The target is (S)-ureidoglycine aminohydrolase cupin domain-containing protein, from Pseudomonadota.

Target sequence: MTSSAPHLHQASSRTDLVDWGAQPDALEGTSHSTGRLVHKGPNNQPESGLWVCTPGRWRLAIPRDELCHFVAGRATYRSDVGEVIEVSAATVVMFPAGWAGECTVHETIRNIYMLA

Starting binder: MKLEELLKARIAVQDKKEYPGVAINKAEFEFTKKGDKLIAKATFIVWLEDSDDPNDVKKVTKTFEVTGVDPEKMSLEELMDYLREKKRELVAQ

Computed backbone of the complex, before any changes:
Amino acid sequence: MTSSAPHLHQASSRTDLVDWGAQPDALEGTSHSTGRLVHKGPNNQPESGLWVCTPGRWRLAIPRDELCHFVAGRATYRSDVGEVIEVSAATVVMFPAGWAGECTVHETIRNIYMLA
Amino acid sequence: MKLEELLKARIAVQDKKEYPGVAINKAEFEFTKKGDKLIAKATFIVWLEDSDDPNDVKKVTKTFEVTGVDPEKMSLEELMDYLREKKRELVAQ
């Protein structure tokens, strides 16, 4: 048995992130992602971690409910049905499974997330 | 897409399928020219299944010759669709 409470210190500021590569399905520029997992459960359920993404615009579809707590940066999420979400530090978004659209990162964003 | 742009590009794609053993559900493609052949390199990030640290990953690369299509006659969207199909083929190997 591993630890029952995986954790990360200094989630808002740590820089020892793993290269997660270019964001797929780019529409404008090329956003680049780094991150660090806090927990990856059986069959990747849940998945939780820290994510950092540089400016760019890309298309996304979110396959599972995803809670995101943004701690830095600025971005705009625009859904296929016209919903617009402007995120910045201290924004929390709960993306329901199936949410699809595009994200434009204006200033490098950082969030702490959980995919259920 | 013009050849000189393609040779400088890093094009990442993903599809709706989830694949066991692939840490990030995407592939990143780079292109090089070897003589008259166009070679693509796909990079995947794969979690190390025997590790206690969920952040232990490795990059896996697979290469192939681009045949049957002419990227210079394709839009970016058409090229990404082609690369999505190639991603599915490479993951199935």
């Amino acid at each position: 048995m591993t630890s029952s409470a995986p954790h990360l210190h200094q989630a808002s500021s740590r820089t020892d992130l793993v290269d997660w590569g270019a964001q797929p399905d780019a529409l404008e520029g090329t956003s680049h992602s780094t991150g660090r997992l806090v927990h990856k459960g059986p069959n990747n359920q849940p998945e939780s971690g820290l994510w950092v993404c540089t400016p760019g615009r890309w298309r996304l579809a979110i396959p599972r409910d995803e809670l995101c707590h943004f701690v830095a940066g600025r971005a705009t999420y625009r859904s296929d049905v016209g919903e617009v979400i402007e995120v910045s530090a201290a924004t929390v978004v709960m993306f329901p499974a199936g949410w699809a659209g595009e994200c434009t990162v204006h200033e490098t964003i950082r969030n702490i997330y959980m995919l259920a | 897409m013009k050849l000189e742009e393609l040779l400088k590009a890093r094009i990442a794609v993903q599809d709706k399928k989830e694949y066991p053993g692939v840490a990030i559900n995407k592939a990143e493609f780079e292109f090089t020219k070897k003589g008259d052949k166009l070679i693509a390199k796909a990079t995947f990030i794969v979690w190390l299944e025997d590790s206690d640290d969920p952040n232990d990953v490795k990059k896996v690369t697979k290469t192939f010759e681009v045949t049957g299509v002419d990227p210079e006659k394709m839009s970016l969207e058409e090229l990404m669709d082609y690369l999505r199909e190639k991603k599915r083929e490479l993951v199935a190997q």

All structures and binding effects here come from evaluating computer-modelled interfaces, not from measurement.

What happens when the starting binder, the first parent, takes the replacements Ala12 to His, Gln14 to Val and Asn55 to Ser?

Prediction: Predicted affinity decreases sharply, and the candidate cannot be placed reliably. In the parent, Ala12 and Gln14 lie against target Pro24, while Asn55 hydrogen-bonds to the backbone of target Leu37. Disturbing either patch could be responsible.

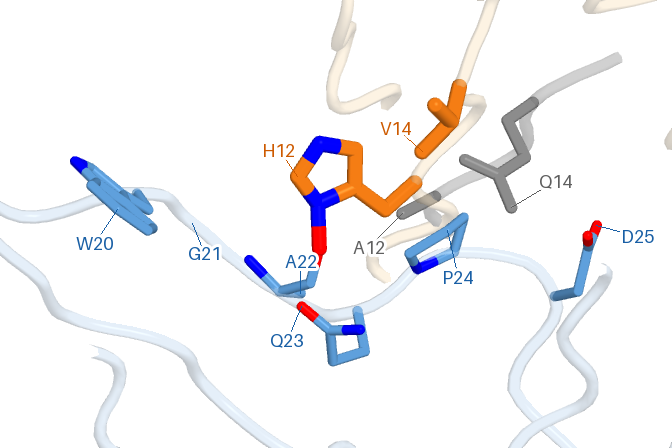
Ala12 to His and Gln14 to Val near target Trp20 through Asp25, with old side chains gray, new ones orange and target residues blue. Throughout, dashed lines are the polar contacts of just the one model drawn; a bond that most other predictions lack is treated as absent in the text.

How does the binder fare with Val13 to Pro, Ile24 to Arg and Arg84 to Ala?

Prediction: The candidate's predicted affinity decreases, and its pose shifts. Arg24 trades nonpolar contact with target Trp20 for a salt bridge to target Glu47, while Ala84 cannot keep the bridge to target Asp25. The new charge pair apparently does not cover the losses.

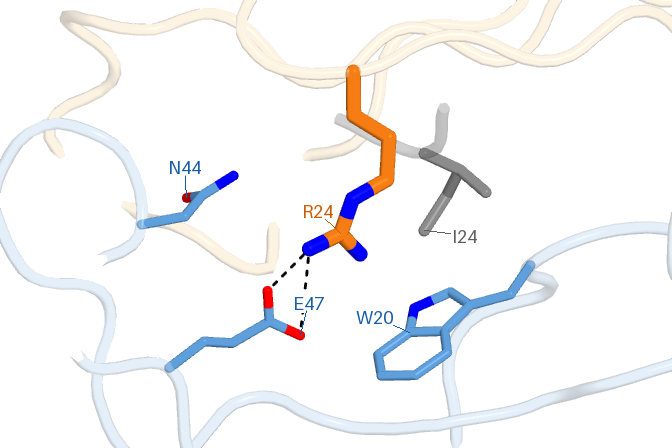
Ile24 to Arg near target Trp20, Asn44 and Glu47.

What follows from Ala12 to Trp, Glu18 to Lys and Asn55 to His?

Prediction: A large decrease in predicted affinity follows, with no dependable pose. Binder Glu18 has no lasting contact to lose, so suspicion falls on fitting a bulky ring against target Ala22 and Pro24, or on removing Asn55.

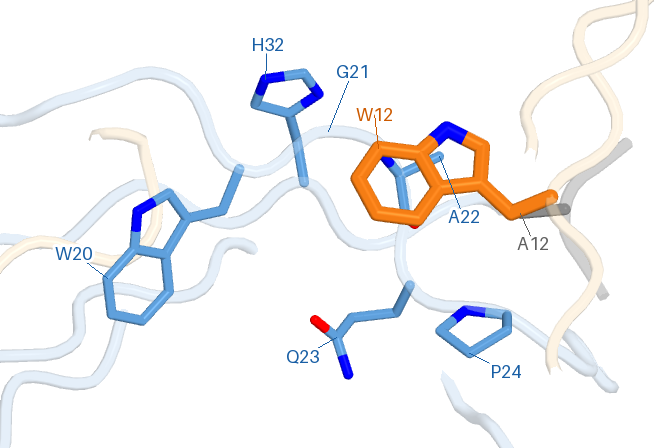
Ala12 to Trp, overlaid on the parent's pose, near target Trp20 through Pro24.

What about Glu18 to Thr, Ile45 to Met and Lys59 to Glu?

Prediction: Predicted affinity decreases steeply, and the binding mode is uncertain. The parent's Ile45 rests on target Trp20, and its Lys59 pairs with target Asp19. Reversing that charge plausibly turns attraction into repulsion.

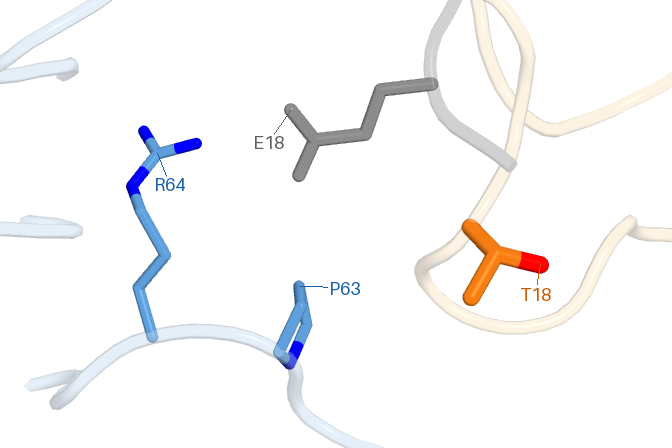
Glu18 to Thr, overlaid on the parent's pose, near target Pro63 and Arg64.

How do Glu28 to Arg, Ile45 to Leu and Pro54 to Arg affect binding?

Prediction: They bring a large decrease in predicted affinity and leave the pose unresolved. Binder Pro54 normally meets target Leu37, a nonpolar partner that may suit arginine poorly, though no single replacement can be blamed.

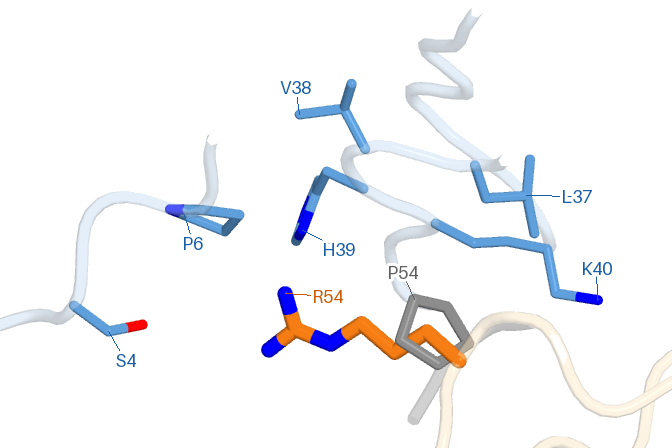
Pro54 to Arg near target Leu37 through Lys40.

What is the effect of Ala12 to Ser, Val13 to Thr and Lys26 to Arg?

Prediction: Predicted affinity decreases. Ser12 adds a hydrogen bond to the backbone of target Ala22, but Arg26 loses lysine's bond to that residue, and binder contacts with target Trp20 and Lys40 lapse. Lysine's compact tip may fit this stretch of backbone better.

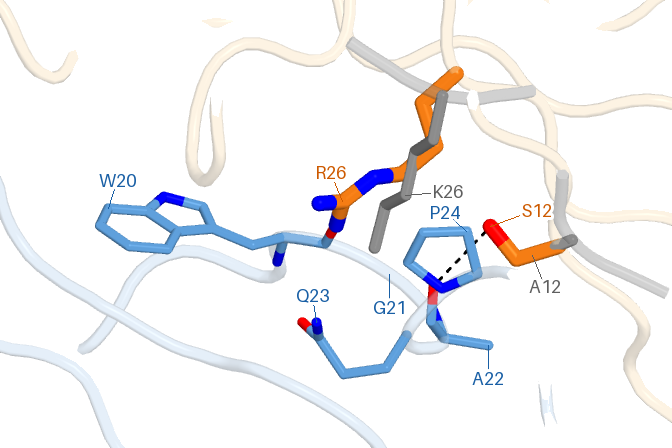
Lys26 to Arg and Ala12 to Ser near target Trp20 through Pro24.

Where do Gln14 to Arg, Glu28 to Lys and Pro54 to Tyr lead?

Prediction: They lead to a decrease in predicted affinity. Tyr54 reaches beyond target Leu37 to Val38 and hydrogen-bonds to target His39. However, binder Lys26 releases the backbone of target Ala22, and binder Ile24 leaves target Trp20, which may outweigh the gains.

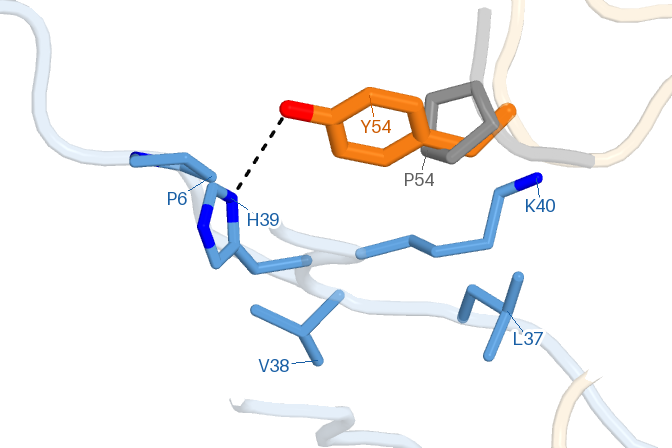
Pro54 to Tyr near target Leu37 through Lys40.

What results from Ala12 to Thr, Tyr19 to Trp and Met80 to Arg?

Prediction: Predicted affinity increases, and this candidate becomes the parent. Thr12, on the binder's first strand, keeps the backbone pairing with target Asp25 and adds contact with target Gln23, while Trp19 reaches target Pro63. On the second helix, Arg80 turns a glancing contact into a salt bridge with target Asp25 and a hydrogen bond to the backbone of target Ala26. Each could contribute.

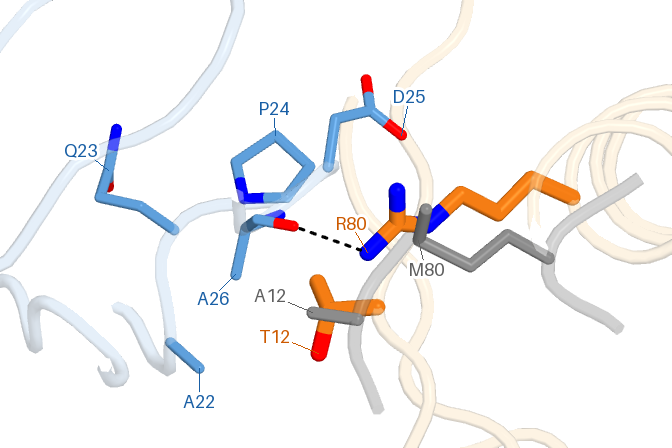
Ala12 to Thr and Met80 to Arg near target Ala22 through Ala26.

How does this parent respond to Thr12 to Val, Ile45 to Tyr and Asn55 to Asp?

Prediction: Its predicted affinity decreases greatly, and no trustworthy pose emerges. Aspartate resembles asparagine in shape but cannot donate a side-chain hydrogen bond to the backbone of target Leu37. Removing Thr12's hydroxyl or enlarging binder position 45 may also matter.

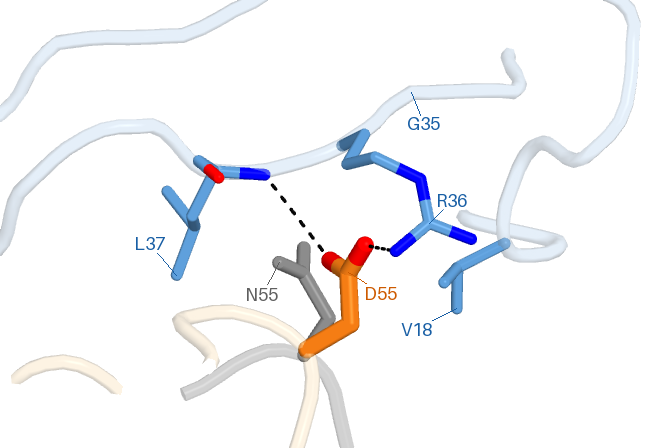
Asn55 to Asp near target Gly35, Arg36 and Leu37.

What do Lys16 to Leu and Arg80 to Trp do?

Prediction: Predicted affinity is essentially unchanged, and the parent stays. Trp80 gives up arginine's polar bonds but lies against target Asp25 and Ala26, while Leu16 settles against target Ala61. Added packing may offset the lost bonds.

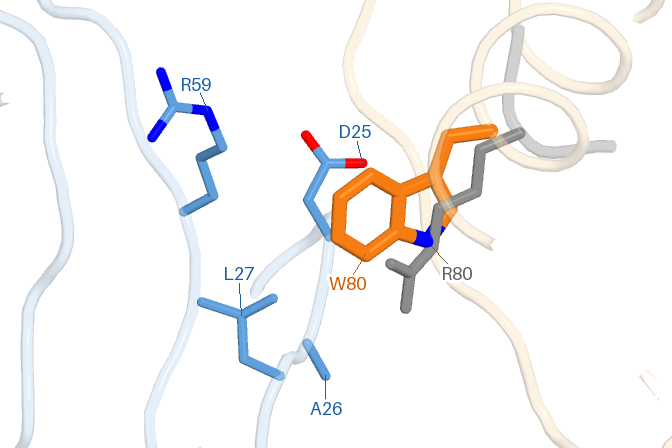
Arg80 to Trp near target Asp25 and Ala26.

What comes of Val22 to Ile and Ala23 to Pro?

Prediction: An increase in predicted affinity makes this candidate the parent. Where valine only grazes target Asn44, Ile22 nestles against target Trp20, Glu47 and Tyr113, and its backbone hydrogen-bonds to that glutamate. Pro23 also meets target Trp20 and may stiffen the binder loop. Covering these aromatic rings likely outweighs binder Ile45's lost contact with the tryptophan.

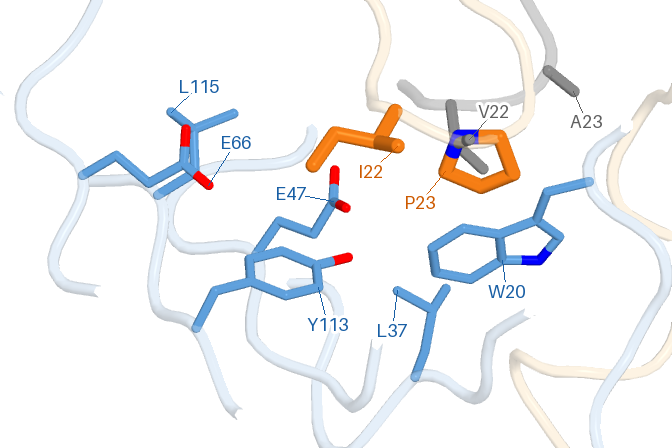
Val22 to Ile and Ala23 to Pro near target Trp20, Glu47 and Tyr113.

How does a candidate with Trp19 to Phe, Asn25 to Ser and Ile45 to Leu compare?

Prediction: Predicted affinity increases, so all three replacements carry forward. Leu45 restores contact with target Trp20, the likeliest benefit, although it also appears in an earlier candidate that loses its pose. Phe19 gives up contacts with target Pro63, Arg64 and Leu115, and Ser25 makes none, so contacts explain the gain only partly.

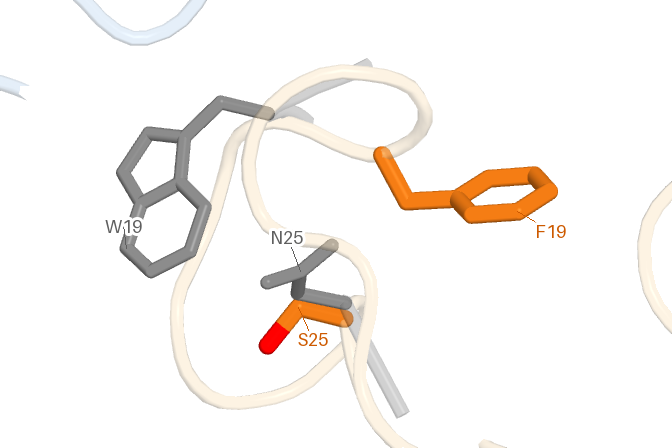
Trp19 to Phe and Asn25 to Ser, with the old binder overlaid on the new pose and no target residue close enough to draw.

What happens with Pro23 to Met, Asn55 to Glu and Arg80 to Ser?

Prediction: Predicted affinity decreases markedly, without a credible pose. The replacements disturb separate footholds at target Trp20, Leu37 and Asp25, so their individual costs are unknown.

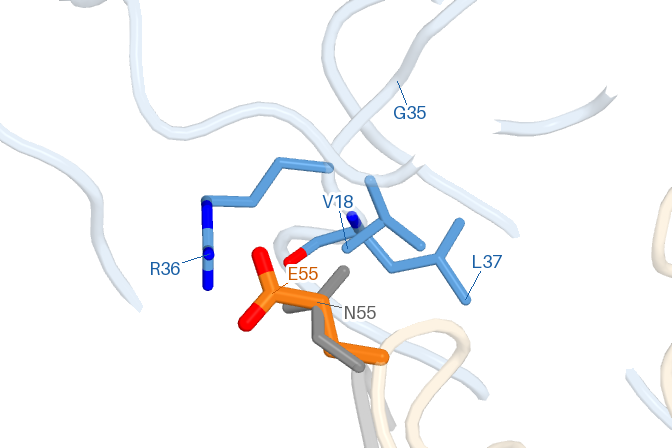
Asn55 to Glu, overlaid on the parent's pose, near target Arg36 and Leu37.

And with Asn55 to Pro and Arg80 to Ala?

Prediction: The decrease in predicted affinity is large, and the placement is unreliable. Neither new side chain can hydrogen-bond, which probably loosens the hold on both target Leu37 and target Asp25.

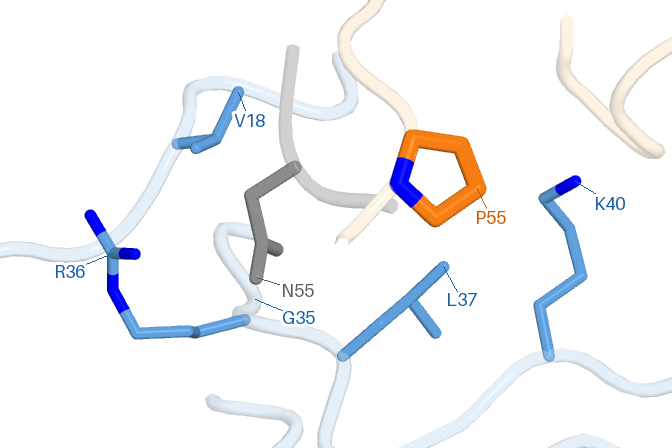
Asn55 to Pro, overlaid on the parent's pose, near target Arg36 and Leu37.

What is the outcome of Thr12 to Ala, Pro20 to Leu and Arg80 to Lys?

Prediction: Predicted affinity decreases sharply. Ala12 retains only target Pro24 and loses the backbone pairing with target Asp25. Lys80 still bridges to that aspartate but misses target Ala26, and binder Arg84's bridge disappears. Keeping the charge is apparently insufficient in this combination.

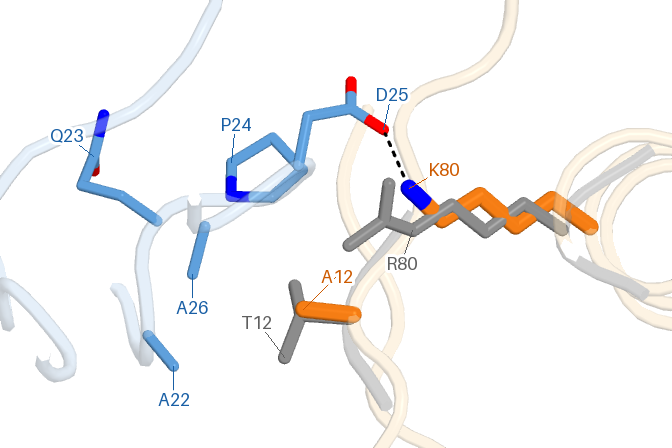
Thr12 to Ala and Arg80 to Lys near target Ala22 through Ala26.

How do Thr12 to Met and Val57 to Ile fare?

Prediction: Predicted affinity shows a steep decrease. Met12 keeps threonine's contacts and adds target Gly21, while binder position 57 still only brushes target Val18. The contacts do not explain this result.

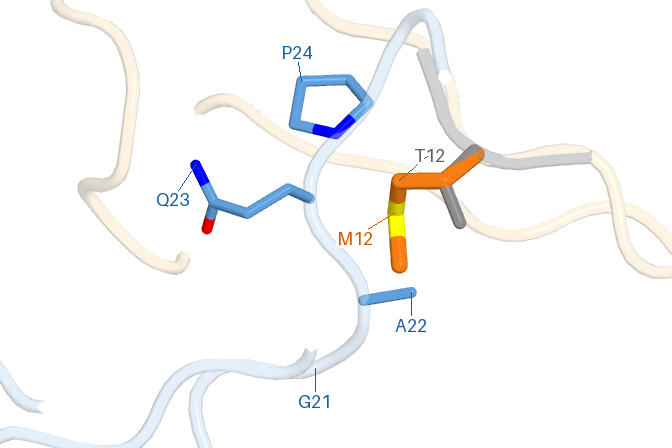
Thr12 to Met near target Gly21 through Pro24.

What follows from Ile22 to Trp, Leu45 to Ile and Arg84 to His?

Prediction: For this candidate, predicted affinity decreases greatly. Trp22 gains a hydrogen bond to target Glu66, but Ile45 draws back from target Trp20 and His84 loses target Asp25. Binder Thr12 and Arg80 also lose hydrogen bonds to the target backbone, suggesting that the larger ring may unseat the rest of the interface.

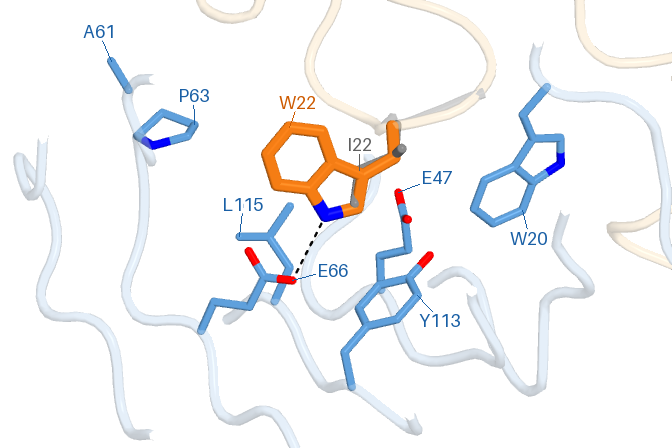
Ile22 to Trp near target Trp20, Glu66, Tyr113 and Leu115.

What about Lys17 to Trp, Pro23 to Asn and Asn55 to Val?

Prediction: A large decrease in predicted affinity comes with an undetermined pose. The parent's Lys17 and Pro23 sit against target Pro63 and Trp20 respectively, and valine cannot reproduce Asn55's side-chain hydrogen bonding. Any of these changes could contribute.

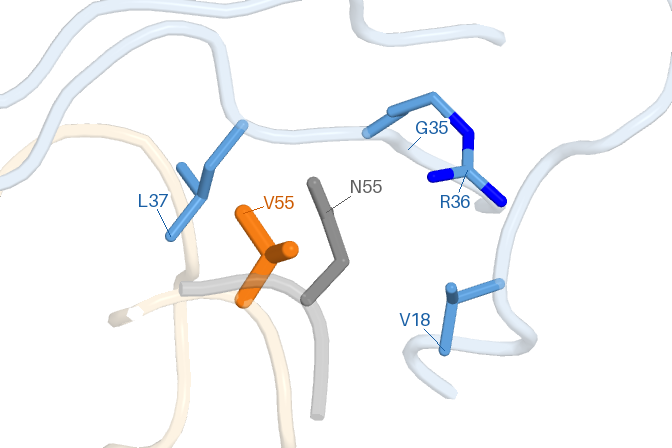
Asn55 to Val, overlaid on the parent's pose, near target Arg36 and Leu37.

The best design is the current parent, carrying Thr12, Phe19, Ile22, Pro23, Ser25, Leu45 and Arg80. Its modelled interface is confident, and its predicted affinity is far above the starting binder's.

Final binder: MKLEELLKARITVQDKKEFPGIPISKAEFEFTKKGDKLIAKATFLVWLEDSDDPNDVKKVTKTFEVTGVDPEKMSLEELRDYLREKKRELVAQ

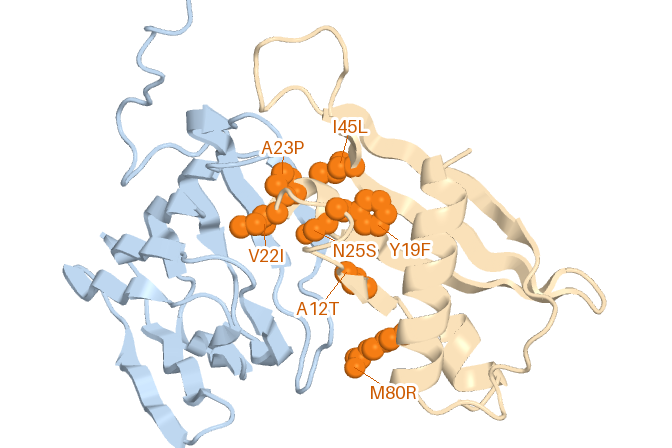
The final complex, with the target pale blue, the binder pale orange and side chains that differ from the start as orange spheres.

The predictions favor moderately sized nonpolar side chains around target Trp20, supplied by binder Ile22, Pro23 and Leu45. Along target Trp20 through Ala26, they favor binder Thr12 for close fit and backbone pairing, Lys26 for hydrogen bonds to the backbone, and Arg80 and Arg84 for salt bridges to target Asp25. Tryptophan at binder position 80 is tolerated alongside Leu16. At target Leu37, they favor packing from binder Trp47 and Pro54, plus the hydrogen bond from Asn55.

Replacing binder Asn55 looks especially risky, since every candidate that does so loses a reliable pose, though always with other replacements present. The predictions also disfavor candidates with bulky residues at binder positions 12 or 22, a reversed charge at 59, or new contacts gained at the expense of hydrogen bonds to the target backbone.